The target is the Type I restriction enzyme R protein N-terminal domain-containing protein from Candidatus Karelsulcia muelleri.

Target sequence: MKYNFYYKYYNNNTYIYCIIRNKYYLFTKEEFIRQNILYHLIINKGYDISSIFVEKYFIFNKVKKRIDIIVYNKKKPYILIECKYSCIFSQKVFDQIIKYSFFIKSNYLIITNYINNLIFKIDKKNNRILFFNKIPNFKEKFFIKY

Starting minibinder sequence: MTEEEEKRLRKKAAEAQKLLSEILTDPSEKADEKFNELYQKYIKKAESSGGSSEDKIPLAAILAARAVFSFKRLKKKQ

Predicted structure:
Amino acid sequence: MKYNFYYKYYNNNTYIYCIIRNKYYLFTKEEFIRQNILYHLIINKGYDISSIFVEKYFIFNKVKKRIDIIVYNKKKPYILIECKYSCIFSQKVFDQIIKYSFFIKSNYLIITNYINNLIFKIDKKNNRILFFNKIPNFKEKFFIKY
Amino acid sequence: MTEEEEKRLRKKAAEAQKLLSEILTDPSEKADEKFNELYQKYIKKAESSGGSSEDKIPLAAILAARAVFSFKRLKKKQ
């Protein structure tokens, strides 16, 4: 429990604030997972809010599809993230995020349930899948030294 | 994360990469049988241990490799 979220209580329901979408959403375990990784990206990994999109829609094979979180770096897709409330991730989750990664062409893929972050990259050149223990930091900007 | 935790993750990642290499170098119709065999082995370990972290990386590697393999197979037929 690392982050202080904003909650709203209304008609016996709990809502959690999304700092990317600027709106309260019904509290669910998946929404909690989503907010946790969003705060982690911004606070601990230095990503700017404007580089992060939540529930991004796109057209794939004439069908409207959605990715939970997409992070951009230098105006290009950098990280795709799927949030799942599950102890063991299913084949369906991997099929989905990997298919989307070939279409969107991001550098990193993350599947998370809050407790476990599976962070990986498809190394197409060497026909390998690389796993990482940490989410990549936002690249350091050049600063004019004075 | 500690240096020891990073070493364990790298060791499990290396084990996963070895499994993937065996599958990906054999693109035959038997690839699905190999995926199923490896899946059954590692899902049983994960379920019996309550989903211990040691077995999550090999299982993730198998599922990811199968997803890549299946996607590439579909592109070839189109």

All structures and binding outcomes described here are computed, not measured.

Trial 1 changes Ala64 to Gln and Ala65 to Pro in the binder's helix 3. Ala64 rests on target Phe94, and Ala65 grazes target Ile129. The variant is a far poorer predicted binder, so the starting design remains the parent. No reliable binding mode emerges; proline may disrupt the helix, though glutamine could also crowd the interface.

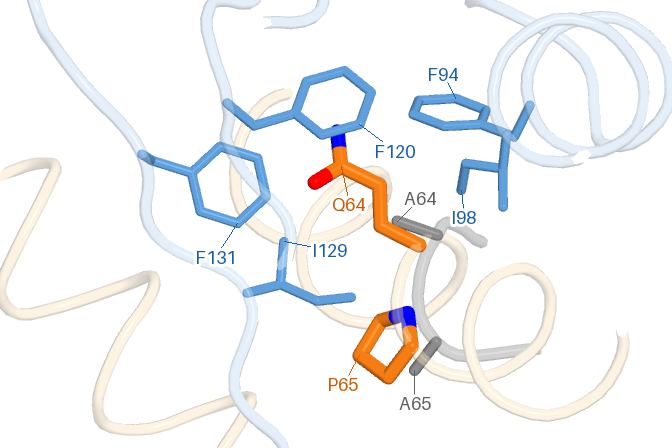
Ala64 to Gln and Ala65 to Pro, overlaid on the parent's pose near target Phe94 and Ile129, with old side chains gray, new ones orange and target residues blue. In every panel, a dashed line is a polar contact in that particular model; the description keeps to bonds found in a majority of the models.

Trial 2 combines Glu6 to Phe in helix 1 with Arg66 to Tyr in helix 3. Glu6 just reaches target Asn133, while Arg66 lies against target Gln91. The result, a much poorer predicted binder, is dropped. It cannot be placed with confidence, and the old contacts do not explain why.

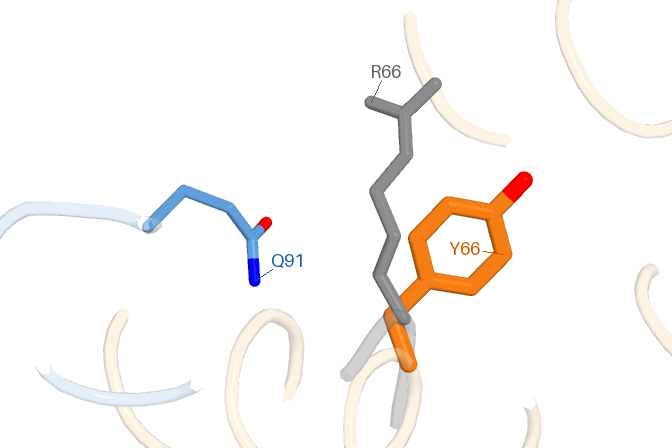
Arg66 to Tyr, overlaid on the parent's pose beside target Gln91.

Trial 3 changes Ala60 to Met and Phe71 to Glu in helix 3. Ala60 nestles among target Phe94, Leu118 and Phe131, and Phe71 meets target Lys99 and Phe102. This is a poorer predicted binder and is set aside. Glu71 keeps the same partners, but Met60 trades target Phe131 for Phe89, and binder Ile57 also loses Phe131. Methionine may be too large here, although neither replacement is tested alone.

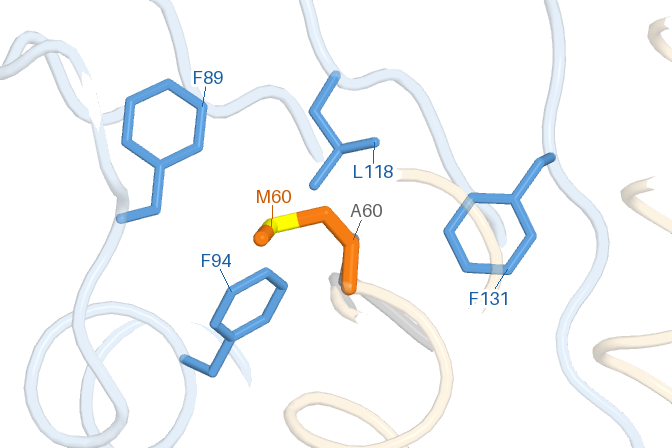
Ala60 to Met among target Phe89, Phe94, Leu118 and Phe131.

Trial 4 changes Ile57 to Leu, where helix 3 touches target Phe131. The variant is a better predicted binder and becomes the parent. Leu57 keeps that contact, while binder Met1 and Leu9 leave target Asn133. Leucine may fit the ring better, and it generally favors helices more than isoleucine does.

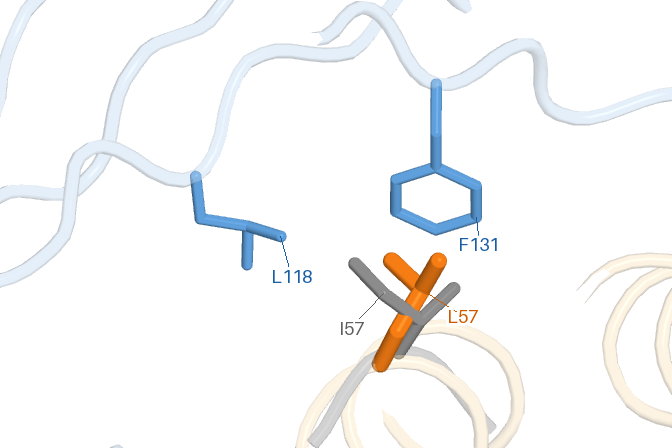
Ile57 to Leu beside target Leu118 and Phe131.

Trial 5 pairs Leu63 to Phe with Lys72 to Arg in helix 3. Leu63 lies against target Gln91 and Phe94, its backbone hydrogen-bonded to Gln91, and Lys72 brushes target Phe102 and Asn127. Together they give a poorer predicted binder, and the parent stays. Phe63 adds target Phe89 and Ser90, and Arg72 hydrogen-bonds to target Asn127 and the Lys124 backbone. However, binder Ile43 loses target Ile88, suggesting that the added bulk disturbs the fit elsewhere.

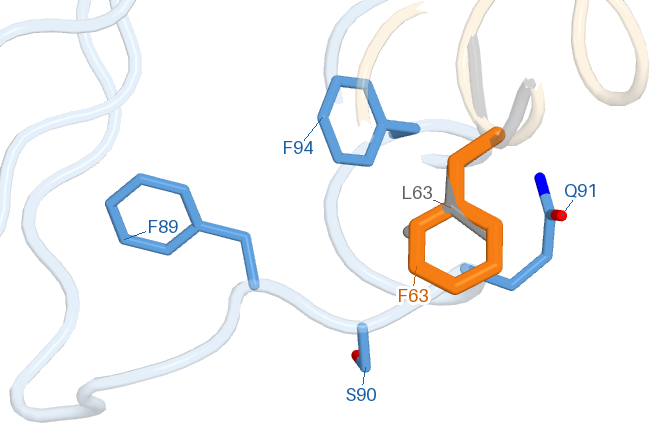
Leu63 to Phe near target Phe89, Ser90, Gln91 and Phe94.

Trial 6 changes Gln17 to Leu in helix 1. Gln17 leans on target Arg128 and hydrogen-bonds to the backbone of target Ile129. A poorer predicted binder results, so glutamine stays. Leu17 only skims target Phe131 and Tyr146, and binder Leu20 loses Ile129. The likely cause is that a hydrocarbon side chain cannot hydrogen-bond to the target strand.

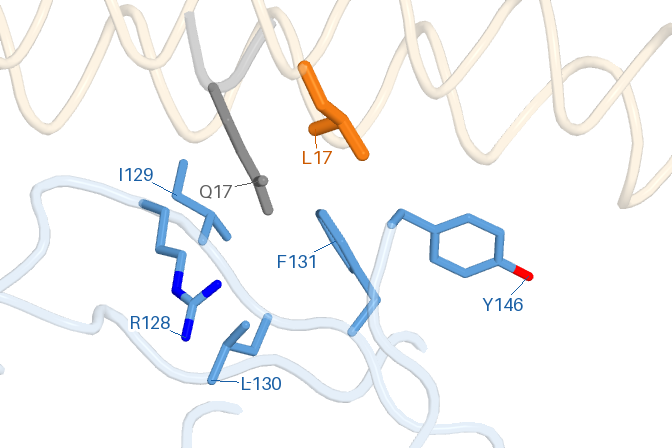
Gln17 to Leu near target Arg128, Ile129, Phe131 and Tyr146.

Trial 7 changes Ala64 to Glu at its contact with target Phe94. The variant is a comparable predicted binder and is not kept. It docks differently, with Glu64 against target Leu118 and Phe131, perhaps because the original arrangement has no room for a long, charged side chain.

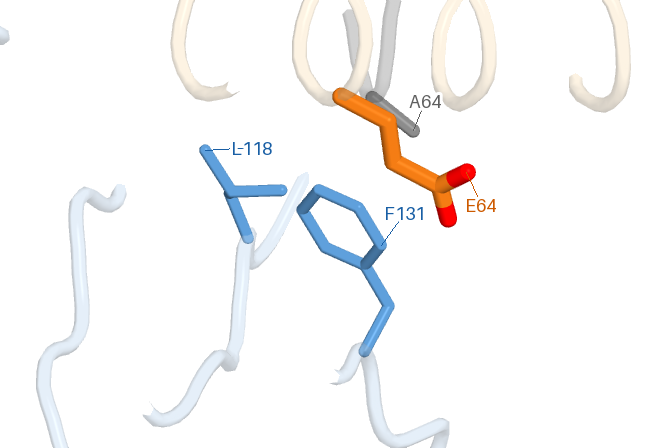
Ala64 to Glu near target Leu118 and Phe131, with the parent overlaid on the new pose.

Trial 8 changes Leu63 to Met, facing target Gln91 and Phe94. As a predicted binder it is about equal to the parent, which stays. Met63 preserves the contacts and backbone hydrogen bond and adds target Ser90, so more nonpolar reach seems to offer little here.

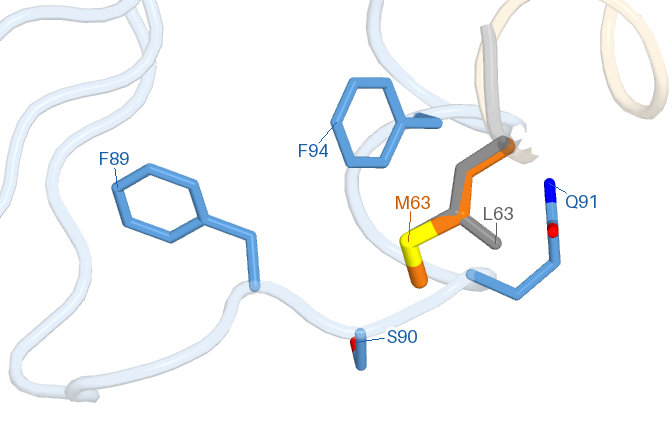
Leu63 to Met beside target Ser90, Gln91 and Phe94.

Trial 9 combines Leu57 to Trp with Arg66 to Ser. The old residues touch target Phe131 and Gln91, respectively. This is a better predicted binder, and both replacements carry forward. Trp57 spans target Phe131, Phe132 and Asn133, while Ser66 hardly reaches Gln91. Binder Glu6 and Arg10 gain hydrogen bonds to the backbones of target Asn133 and Phe131, though binder Leu20 and Leu24 lose contacts. The broad indole ring plausibly helps seat the binder along this strand, but its effect cannot be separated from serine's.

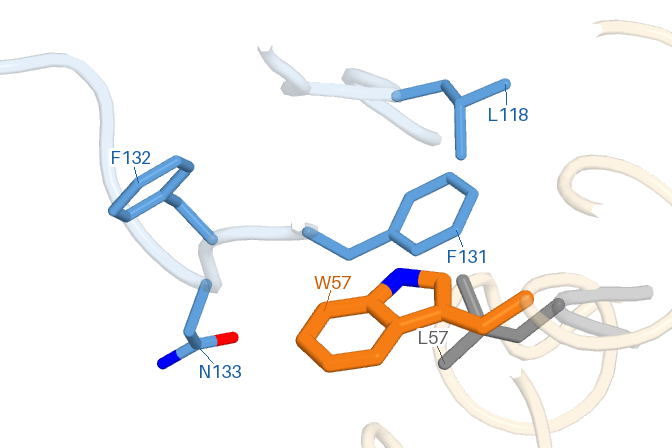
Leu57 to Trp beside target Phe131, Phe132 and Asn133.

Trial 10 changes Leu63 to Gln, again opposite target Gln91 and Phe94. The replacement yields a better predicted binder, now the parent. Gln63 retains leucine's interactions and adds a hydrogen bond to the backbone of target Phe89, while binder Lys56 loses one to target Cys87. Glutamine probably suits this spot because its stem can pack while its amide engages the loop.

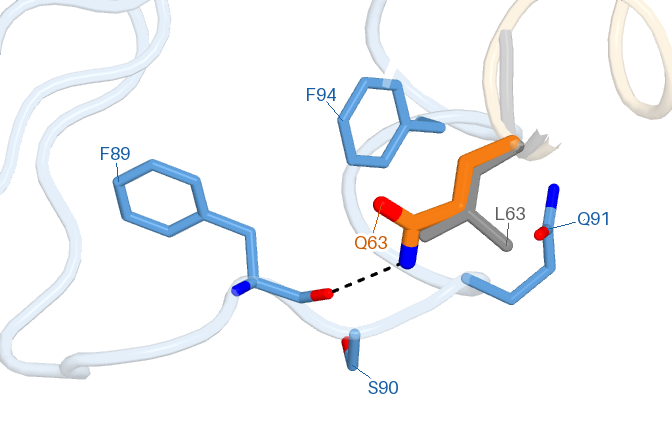
Leu63 to Gln near target Phe89, Gln91 and Phe94.

Trial 11 changes Gln63 to Glu and Ala64 to Glu. Gln63 engages target Phe89, Gln91 and Phe94, and Ala64 touches target Phe94 and Ile129. The pair makes a far poorer predicted binder and is discarded. The pose shifts, with Glu63 hydrogen-bonding to target Asn113 and both glutamates against target Leu118. Adjacent negative charges are probably costly to bury on this hydrophobic surface.

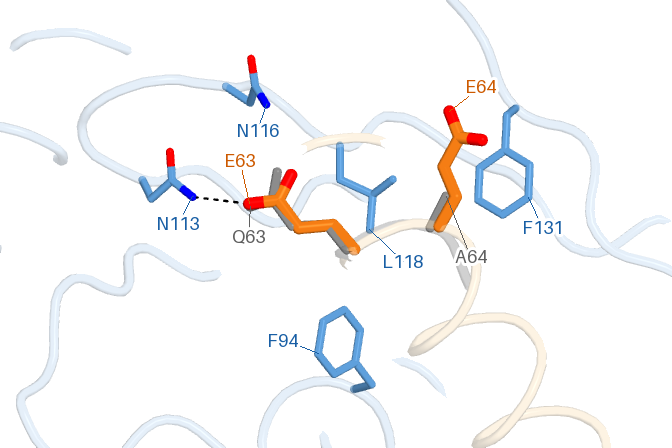
Gln63 to Glu and Ala64 to Glu near target Asn113, Leu118 and Phe131, with the parent overlaid on the new pose.

Trial 12 joins Ile43 to Phe in helix 2 with Lys56 to Gln in helix 3. Ile43 lightly touches target Ile88, and Lys56 skirts target Asn116 and Asn117. The variant is a better predicted binder and takes over as parent. Phe43 now sits against Ile88 and Gln56 against target Leu118, although binder Glu47 loses Ile88. Closer packing at either position could explain the gain.

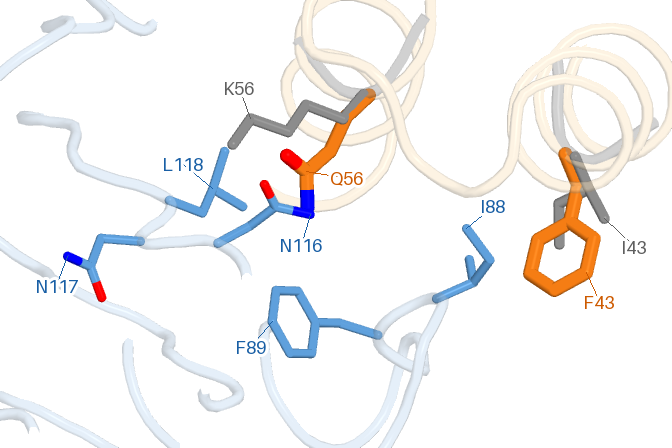
Lys56 to Gln and Ile43 to Phe near target Ile88, Asn116 and Leu118.

Trial 13 changes Gln17 to Met. In this parent, Gln17 touches target Arg128 and hydrogen-bonds to the backbones of target Asn127 and Ile129. The outcome is a much poorer predicted binder, which is rejected. Met17 merely grazes Ile129, binder Glu6 loses its bond to target Asn133, and binder Arg10 leaves target Leu130. The amide seems to help hold helix 1 in place.

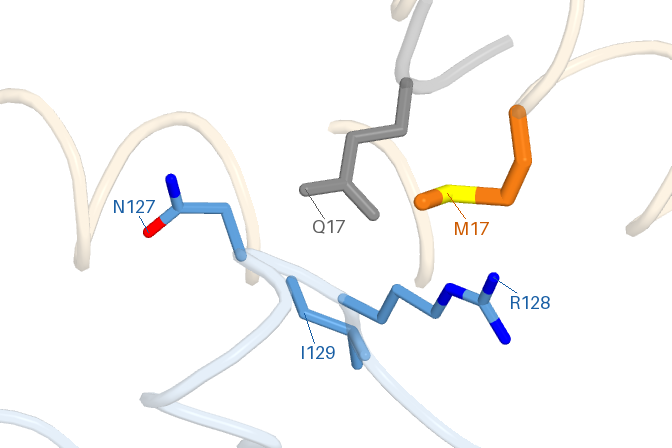
Gln17 to Met beside target Asn127, Arg128 and Ile129.

Trial 14 changes Ser66 to His, at a faint contact with target Gln91. The variant is a similar predicted binder, and serine stays. His66 is equally peripheral, and binder Tyr39 loses its hydrogen bond and packing with Gln91, which suggests those interactions contribute little.

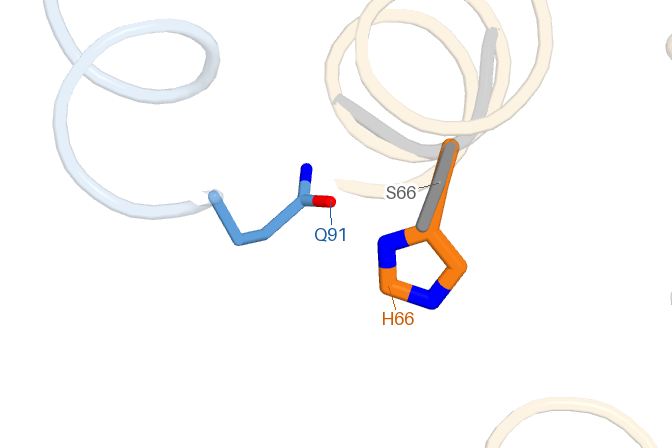
Ser66 to His beside target Gln91.

Trial 15 changes Phe71 to Ala, removing a ring that lies against target Lys99 and Phe102. It gives about as good a predicted binder, and the parent is retained. Ala71 still touches Phe102, though binder Val68 no longer does. The large side chain appears dispensable.

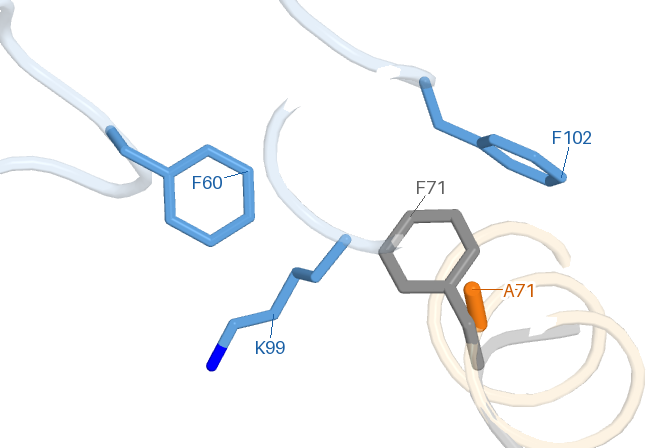
Phe71 to Ala near target Lys99 and Phe102.

Trial 16 changes Ala46 to Pro, where helix 2 brushes target Ile88. This variant is a far poorer predicted binder and is dropped. No dependable complex is predicted. Because the old contact is slight, the likelier cause is a distorted helix, as proline lacks the backbone NH that helical hydrogen bonding uses.

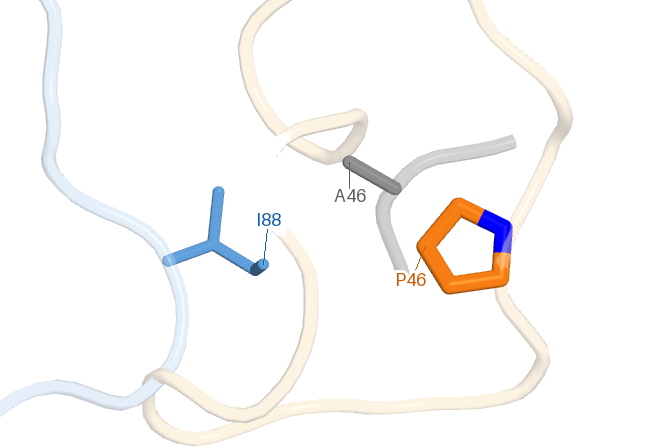
Ala46 to Pro, overlaid on the parent's pose near target Ile88.

Trial 17 repeats Gln17 to Leu in the current parent, where glutamine engages target Asn127, Arg128 and Ile129. A far poorer predicted binder results, and Gln17 stays. The variant has no well-defined placement, consistent with the amide anchoring the binder to the strand.

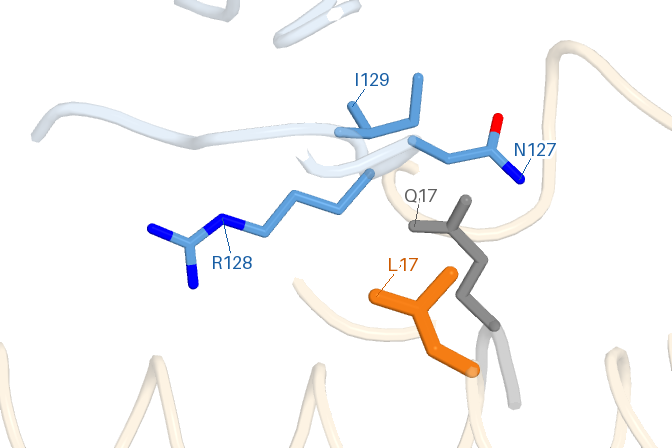
Gln17 to Leu, overlaid on the parent's pose near target Asn127, Arg128 and Ile129.

Trial 18 combines Gln17 to Glu with Gln63 to Asn. Both glutamines hydrogen-bond to the target backbone, Gln17 at Asn127 and Ile129, and Gln63 at Phe89. The variant is a poorer predicted binder and is not adopted. Glu17 keeps only the bond to Ile129, Asn63 loses the one to Phe89, and binder Tyr39 and Gln56 lose contacts. Glutamate cannot donate a side-chain hydrogen bond and asparagine is probably too short, so either could be responsible.

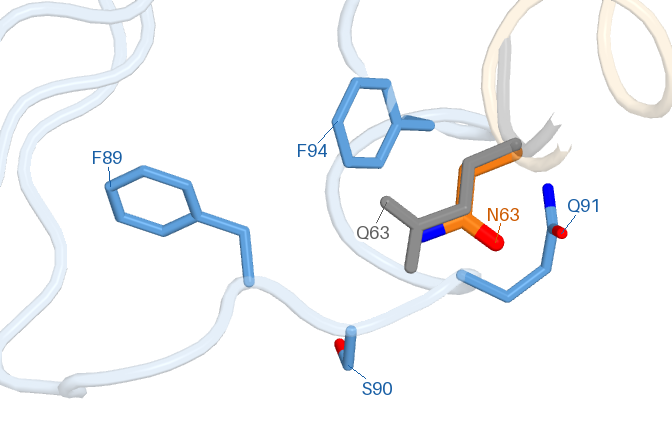
Gln63 to Asn near target Phe89, Gln91 and Phe94.

The best design is the parent from trial 12, a far better predicted binder than the start. It carries Ile43 to Phe, Lys56 to Gln, Ile57 to Trp, Leu63 to Gln and Arg66 to Ser.

Final sequence: MTEEEEKRLRKKAAEAQKLLSEILTDPSEKADEKFNELYQKYFKKAESSGGSSEDQWPLAAIQAASAVFSFKRLKKKQ

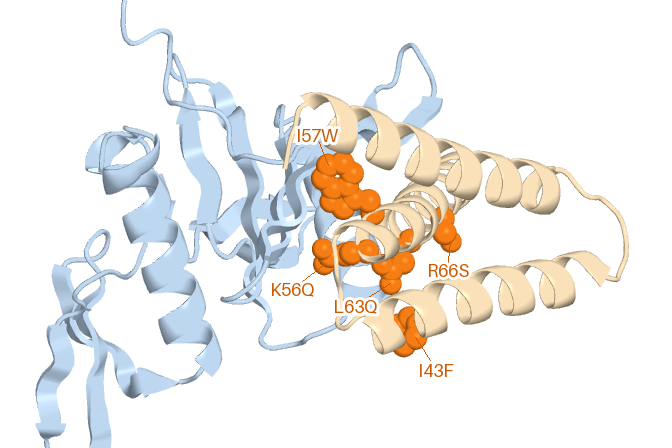
The final complex, with the target pale blue, the binder pale orange and side chains that differ from the start as orange spheres.

The predictions favor a binder whose helix 3 presents small side chains, Ala60 and Ala64, to the hydrophobic patch around target Phe94, Leu118 and Phe131. Beside that patch they favor neutral amides long enough to reach the target backbone: Gln17 for the strand at Asn127 and Ile129, and Gln63 for the loop at Phe89. Aromatic Trp57 on target Phe131, Phe43 on target Ile88 and Gln56 on target Leu118 extend the interface, though each is tested only as part of a pair. Binder position 71 tolerates alanine, and position 66 accepts serine or histidine. The predictions argue against nonpolar residues at binder position 17, paired acids at 63 and 64, proline within the helices and, less certainly, extra bulk at 60 or 63.